# Fitting a minibinder to a DUF4251 protein

The binder covers a face of β-strands and adjoining loops on a DUF4251 domain-containing protein from Flavobacteriales. This surface mixes hydrophobic side chains with threonines, asparagines and other polar groups. All structures and effects described here come from computational prediction, not measurement.

Target sequence: MKKSKMLILFLLCFTVSIGFSQEKTRRQIKAEQKIQKQKEVEKLIDSREFQFVARNSNSQSFRMIDLTLNPNFVKFKPDFIKSDMPFFGRGYSGLGYTSDTGLKFEGKPEKYNTKLSNKEYQIKVSVKGQNDFFDLTLLVSFDGSGILTINSNNRAPITYFGEIMPIKEDKKE

Starting binder, 76 residues: SETLFDKVQRLGNAQYNLQRALEEGPGSRRYRRYLRRAARDAARVRRRLKPTDAFYQYHMQMAQDLQAEAERLLAQ

Computed backbone of the complex, before any changes:
């Protein structure tokens, strides 16, 4: 098969030029990815429509408890917040006698406040449940990692470690 | 300066290291190393938490308890 020497030379010059002009340093690529991730996190927080999903939780027994096989979320929407989180810690009345001792509640957000300070987002909100009042503080880093502390009248505070992400709803409505 | 996120993350790391020490047990060569890491990180959290930080009393108590337990185990 006969190929034009002029065509081969053109392809070589073209491939060299493309490779030379498209090379980015590994440092530049990482910086762009970090900025893009921060923009995604900011959009998610600004939408006020996201979920926090926990990987683990501190406990007063000095153990980090893995949550990945349990209901382990808090959904944040402008008109309601829904939590289905396991609870580990001291309960003050009746909580230790049932198999369902989790932090399961939902209600309208009250005093929802988001603050950006020194490379972190702080989200504070209160939710009134049926017989309790829940104060939530969610800390979010620029990479989407989250730390959620929940306080209520009937339990010691608890801290969860995880991340924020879009709400996934598999609906056929 | 250090964020509240970083302080609470360090507290979680201290608890994880204490858990690792307990899982390894005193016979492991890593046991005391995990305990020293736990105590060191807990002590730093205590120094860096500010009274104006959210849930200050809760996080401070956790850091104090973790440091005390790690140091108790190191002392045997």
């Amino acid at each position: 098969m006969k190929k034009s020497k002029m065509l081969i030379l053109f392809l070589l010059c073209f491939t060299v030029s493309i490779g030379f002009s498209q090379e980015k340093t590994r440092r530049q690529i990482k910086a762009e990815q970090k900025i893009q991730k921060q923009k995604e996190v900011e959009k998610l927080i600004d939408s006020r429509e996201f979920q926090f999903v926990a990987r683990n939780s501190n406990s007063q027994s000095f153990r980090m408890i893995d949550l990945t096989l349990n209901p382990n979320f808090v959904k944040f929407k402008p008109d309601f917040i829904k939590s289905d989180m396991p609870f580990f810690g001291r309960g003050y009345s009746g909580l230790g006698y049932t198999s369902d001792t989790g932090l399961k509640f939902e209600g309208k957000p009250e005093k929802y406040n988001t603050k950006l300070s020194n490379k972190e987002y702080q989200i504070k909100v209160s939710v009134k449940g049926q017989n309790d009042f829940f104060d939530l503080t969610l800390l979010v880093s620029f990479d989407g990692s989250g730390i959620l502390t929940i306080n209520s009248n009937n339990r010691a505070p608890i801290t969860y470690f995880g991340e924020i992400m879009p709400i996934k709803e598999d609906k056929k409505e | 300066s250090e964020t509240l996120f970083d302080k609470v993350q360090r507290l979680g790391n201290a608890q994880y290291n204490l858990q690792r020490a307990l899982e390894e047990g005193p016979g492991s060569r890593r046991y005391r190393r995990y305990l020293r890491r736990a105590a060191r990180d807990a002590a730093r959290v205590r120094r860096r938490l500010k009274p104006t930080d959210a849930f200050y009393q809760y996080h401070m108590q956790m850091a104090q308890d973790l440091q005390a337990e790690a140091e108790r185990l190191l002392a045997q």

Each trial is compared with the template, the best design up to that point. Substitutions always refer to the binder.

## Trial 1: p.Leu4Ile

With p.Leu4Ile, the binder is predicted to bind more weakly. Either residue, at the start of helix 1, packs against target Leu139 and makes a backbone hydrogen bond to target Glu120. Binder His59 even gains a bond to target Thr159, so the contacts do not explain the loss.

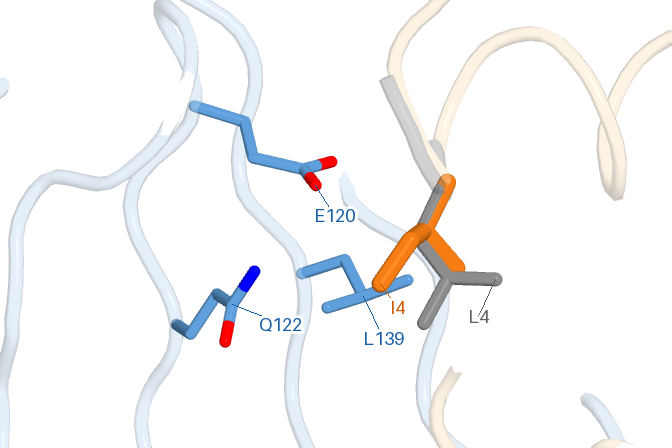
The p.Leu4Ile site, with the old side chain gray, the new one orange, and target Glu120, Gln122 and Leu139 blue. In every panel, a dashed line is a polar contact in that particular model; the description keeps to bonds found in a majority of the models.

## Trial 2: p.Thr3Ser + p.Tyr58His

The pair p.Thr3Ser + p.Tyr58His is predicted to boost binding and becomes the template. In the binder's N-terminal loop, Thr3 only rests against target Glu120, whereas Ser3 also hydrogen-bonds to it and touches target Asn118. In helix 3, His58 still packs on target Pro157 but trades the tyrosine's bond to that backbone for one to target Thr159. Smaller polar side chains may reach these partners more comfortably, though neither substitution can be credited alone.

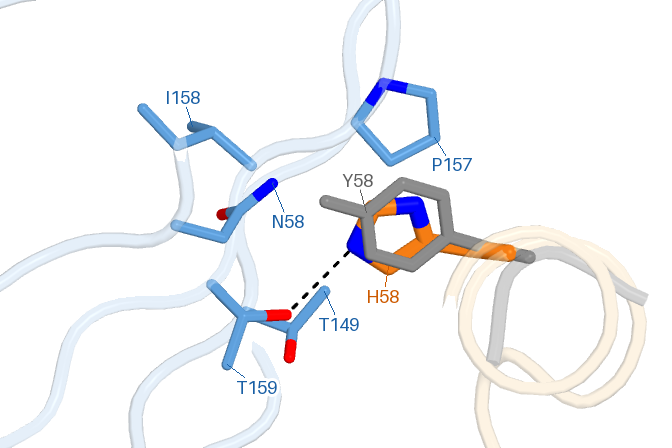
The p.Tyr58His site beside target Thr149, Pro157 and Thr159.

## Trial 3: p.Met62Phe + p.Leu66Ala

Predicted binding is essentially unchanged by p.Met62Phe + p.Leu66Ala, and the template stays. In helix 3, the new ring keeps the methionine's contact with target Asn58 and also reaches target Phe62, which Ala66 still touches. Binder His59 loses its hydrogen bonds to target Thr149 and Thr159, so gains and losses may cancel.

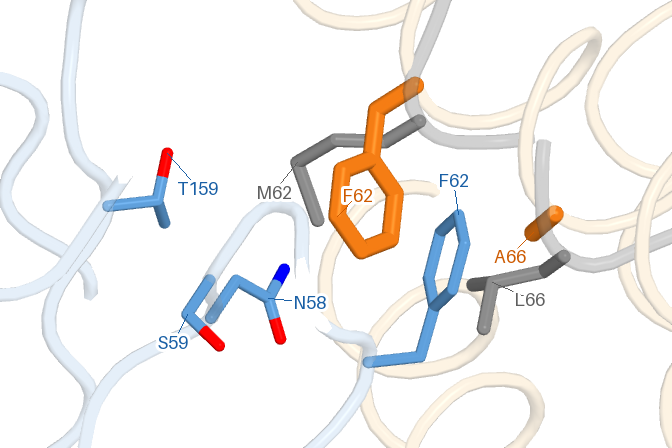
The p.Met62Phe + p.Leu66Ala sites near target Asn58 and Phe62.

## Trial 4: p.Gly12Arg

The substitution p.Gly12Arg is predicted to diminish binding. The helix 1 glycine scarcely meets target Met64 and Phe161; arginine packs against both and hydrogen-bonds to target Asn56. However, binder His59 loses its bond to target Thr149, and binder Gln19 leaves target Arg63. Accommodating a long side chain here may unsettle the rest of the interface.

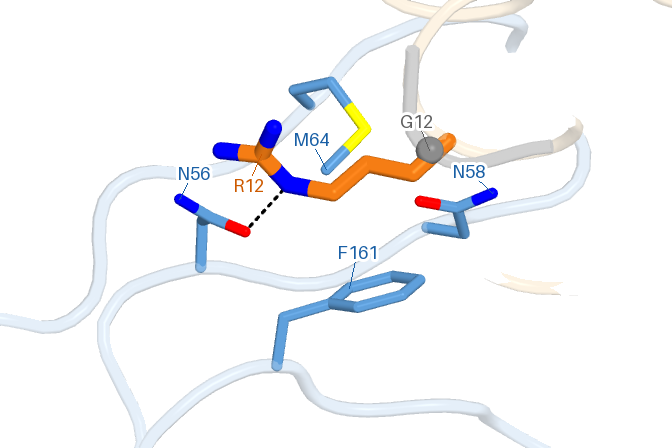
The p.Gly12Arg site with target Asn56, Met64 and Phe161.

## Trial 5: p.Tyr16Leu

After p.Tyr16Leu, the binder is predicted to bind about as well, and the template is kept. Both side chains only graze target Met64 from helix 1, which suggests that the aromatic ring contributes little.

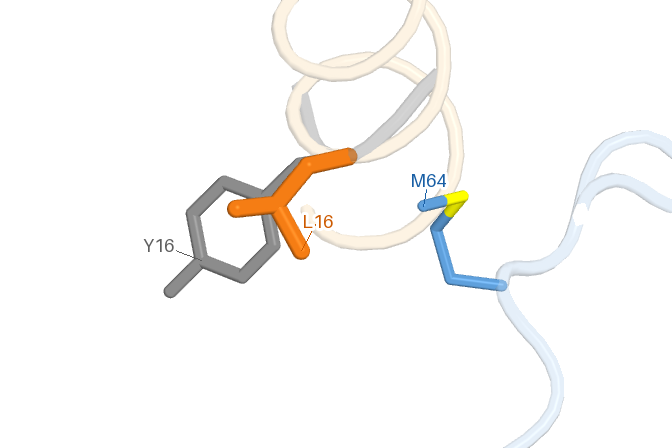
The p.Tyr16Leu site next to target Met64.

## Trial 6: p.Gln15Glu + p.Tyr16Trp

A binder carrying p.Gln15Glu + p.Tyr16Trp is predicted to bind worse. In helix 1, Gln15 lies against target Asn58, Phe62, Arg63 and Met64 and hydrogen-bonds to the Arg63 backbone. Glutamate loses the Phe62 contact and bonds to the backbone of target Ser59 instead, while binder Trp16 remains peripheral. A charged group lacking glutamine's amide donor may suit this loop poorly, but the pairing leaves the cause open.

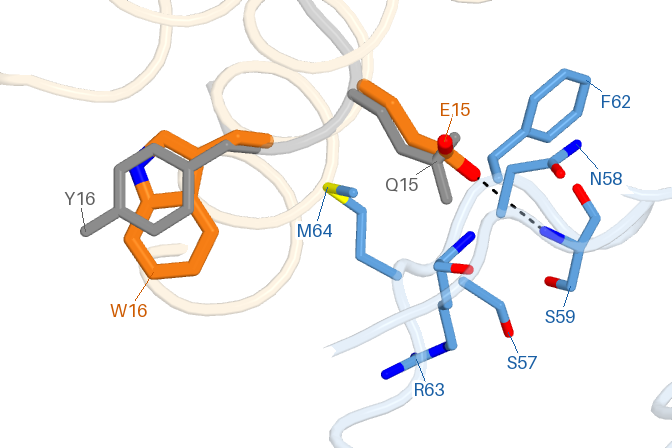
The p.Gln15Glu + p.Tyr16Trp sites beside target Ser59, Phe62, Arg63 and Met64.

## Trial 7: p.Val8Lys + p.Glu23Asp

With p.Val8Lys + p.Glu23Asp, the design is predicted to bind far more weakly, and no reliable binding arrangement emerges. In the template's helix 1, Val8 sits against hydrophobic target Ile147 and Phe161, while Glu23 only brushes target Arg63. Burying lysine's charge is the likelier problem, although it is not tested alone.

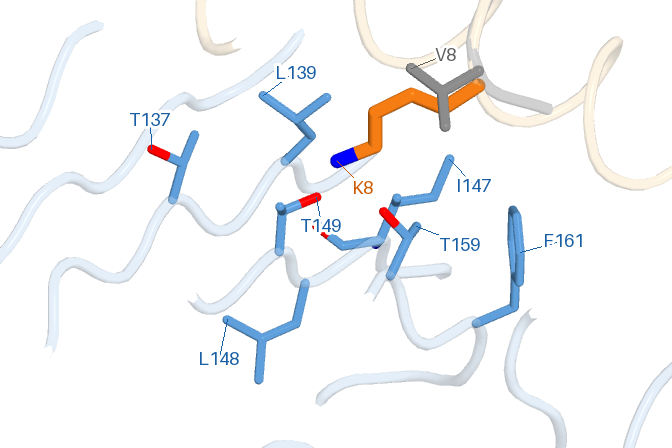
The p.Val8Lys variant laid onto the template's pose, near target Leu139, Ile147 and Phe161.

## Trial 8: p.Gln9Lys

The p.Gln9Lys variant is predicted to bind more weakly. Old and new side chains alike skim target Ile147 and Phe161 from helix 1. Elsewhere, binder Gln15 gains a bond to the target Ser59 backbone and binder His59 loses its bond to target Thr149, so the effect may be indirect.

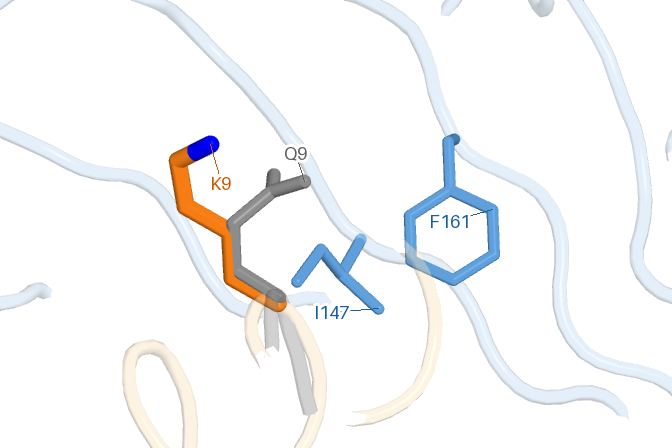
The p.Gln9Lys site with target Ile147 and Phe161.

## Trial 9: p.Phe5Leu + p.Gln15His

Together, p.Phe5Leu + p.Gln15His are predicted to diminish binding sharply, leaving the binder's placement uncertain. In the template, Phe5 spreads across target Glu120, Leu139, Ser141, Ser145, Gly146 and Ile147, a surface that the smaller leucine may underfill. Histidine may likewise fail to reproduce the fit of binder Gln15 against the target loop. Either change, or both, could be responsible.

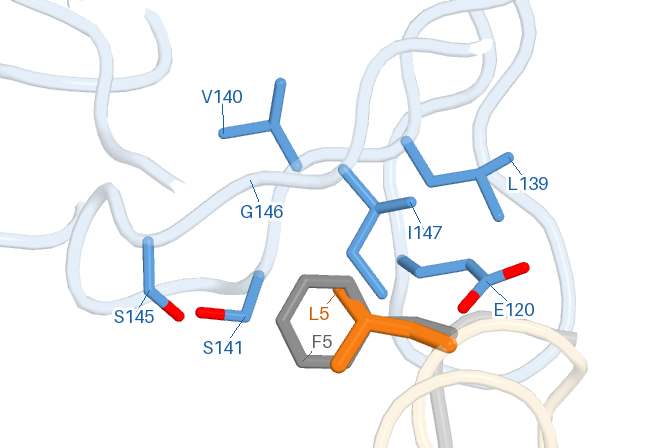
The p.Phe5Leu site among target Leu139, Ser141, Gly146 and Ile147.

## Trial 10: p.Gln9Leu

With p.Gln9Leu, the binder is predicted to bind worse. Leucine gets no real purchase on target Ile147 or Phe161, and the same distant hydrogen bonds change as with lysine. Since charged and hydrophobic replacements both fall short, charge alone is an unlikely explanation; glutamine may help maintain the binder's seating.

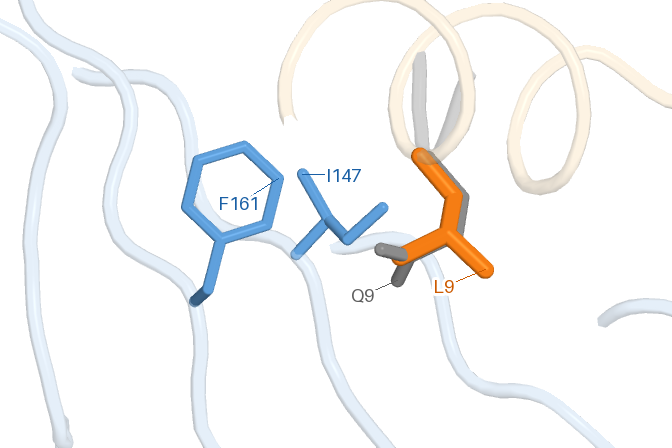
The p.Gln9Leu site beside target Ile147 and Phe161.

## Trial 11: p.Phe55Asn

The p.Phe55Asn variant is predicted to bind more tightly and becomes the template. From the loop before helix 3, phenylalanine lies on target Thr137, Thr149 and Asn151, all polar. Asparagine keeps the Thr149 contact and hydrogen-bonds to Thr137 and Asn151. Its amide probably satisfies polar groups that the ring merely covers.

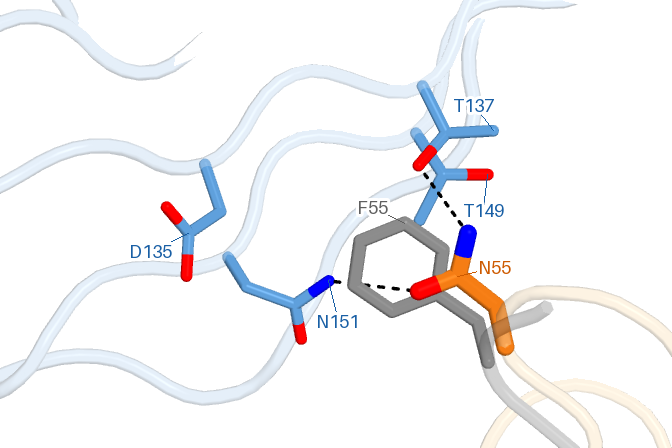
The p.Phe55Asn site with target Thr137, Thr149 and Asn151.

## Trial 12: p.Glu2Asp + p.Met62Ala

Little changes in predicted binding with p.Glu2Asp + p.Met62Ala, so neither is adopted. Binder residue 2 bonds to target Asn118 through backbone, which a shorter side chain leaves intact. Ala62 gives up the methionine's contact with target Asn58, and the bonds from binder Leu4 to target Glu120 and binder His59 to target Thr159 disappear. These losses appear tolerable in this combination.

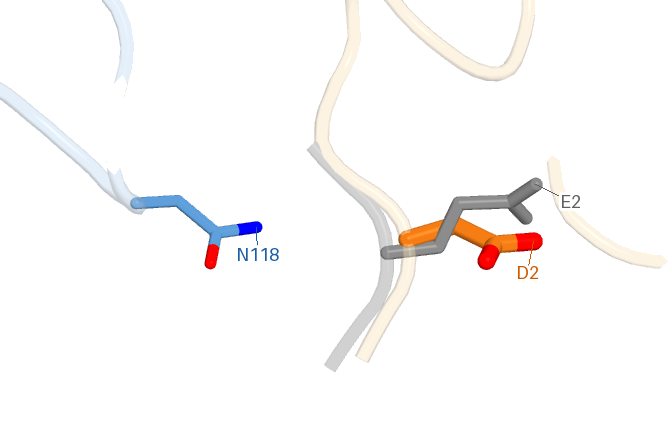
The p.Glu2Asp site next to target Asn118.

## Trial 13: p.Gly12Phe + p.Gln19Tyr

The combination p.Gly12Phe + p.Gln19Tyr is predicted to diminish binding. In helix 1, Phe12 adds packing on target Thr159, Tyr160 and Phe161, while Tyr19 exchanges the glutamine's packing and backbone bond at target Met64 for contact with target Phe62. The binder shifts, pulling its Val8 off target Phe161 and its Gln15 off target Asn58. As with arginine, bulk at position 12 may be disruptive, though the tyrosine could share the blame.

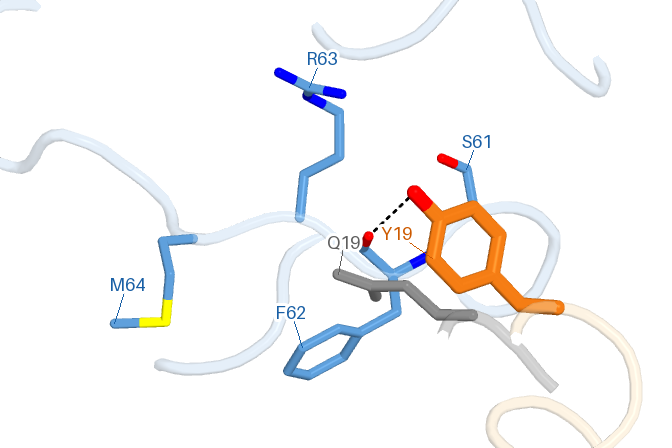
The p.Gln19Tyr site near target Phe62, Arg63 and Met64.

## Trial 14: p.Ser1Thr

Predicted binding holds steady with p.Ser1Thr, and the template is retained. Threonine preserves the terminal hydroxyl side chain and still hydrogen-bonds to target Asn118, although serine's additional backbone bond is lost.

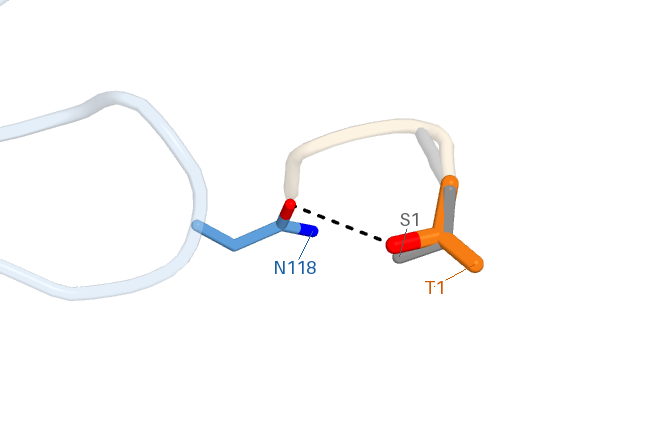
The p.Ser1Thr site beside target Asn118.

## Trial 15: p.Leu4Asn

The p.Leu4Asn variant is predicted to bind about as tightly as the template, which stays. Asparagine keeps both the backbone bond to target Glu120 and the packing on target Leu139. Shape may matter more than hydrophobicity here: asparagine branches at the same carbon as leucine, whereas isoleucine branches nearer the backbone.

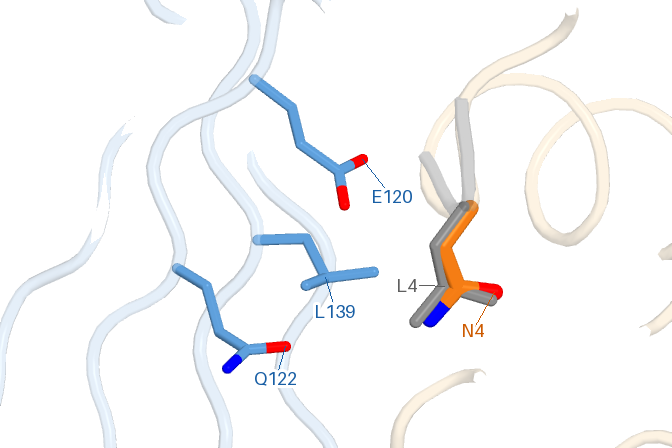
The p.Leu4Asn site with target Glu120, Gln122 and Leu139.

## Trial 16: p.His58Lys

With p.His58Lys, the binder is predicted to bind much worse, and the complex can no longer be modelled with confidence. The template's histidine packs on target Pro157 and hydrogen-bonds to target Thr159. Tyrosine also packs and bonds in this region, so the site may need a ring with a polar group, which flexible, charged lysine cannot supply.

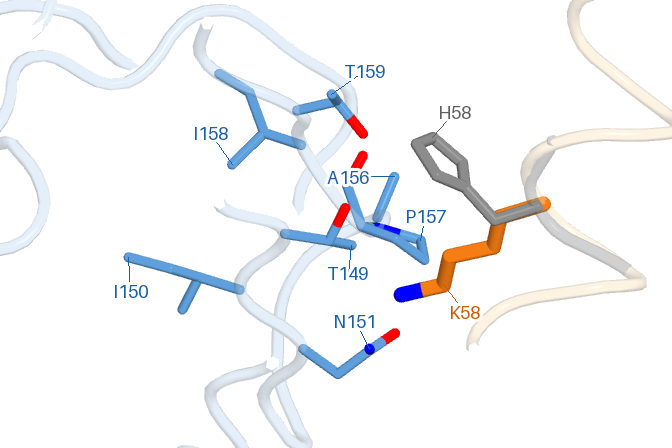
The p.His58Lys variant laid onto the template's pose, near target Thr149, Pro157 and Thr159.

## The resulting design

The best design is the template from trial 11, carrying p.Thr3Ser + p.Phe55Asn + p.Tyr58His. It is predicted to bind far better than the starting binder, with a confidently modelled interface.

Final binder: SESLFDKVQRLGNAQYNLQRALEEGPGSRRYRRYLRRAARDAARVRRRLKPTDANYQHHMQMAQDLQAEAERLLAQ

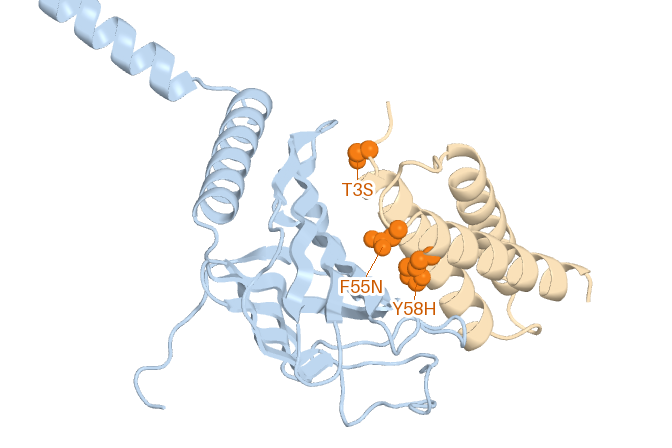
The whole final complex, with the target pale blue, the binder pale orange and side chains that differ from the start as orange spheres.

## What this target wants

The predictions favor hydrophobic packing around target Leu139, Ile147 and Phe161, supplied by binder Phe5 and Val8. Against the target loop containing Phe62 to Met64, they favor keeping the neutral amides of Gln15 and Gln19. The evidence for these binder positions comes from paired substitutions.

On the polar strands, the predictions favor hydrogen-bonding side chains: binder Asn55 for target Thr137 and Asn151, His58 for target Pro157 and Thr159, and His59 for target Thr149 and Thr159. Binder Ser3, adopted together with His58, adds a bond to target Glu120.

Binder positions 1, 2, 16, 62 and 66 tolerate at least some variation. The predictions argue against lysine at position 58 and probably 8, bulk at 12, isoleucine at 4, and lysine or leucine at 9. Added contacts appear useful only when they suit the local chemistry and leave the rest of the binder seated.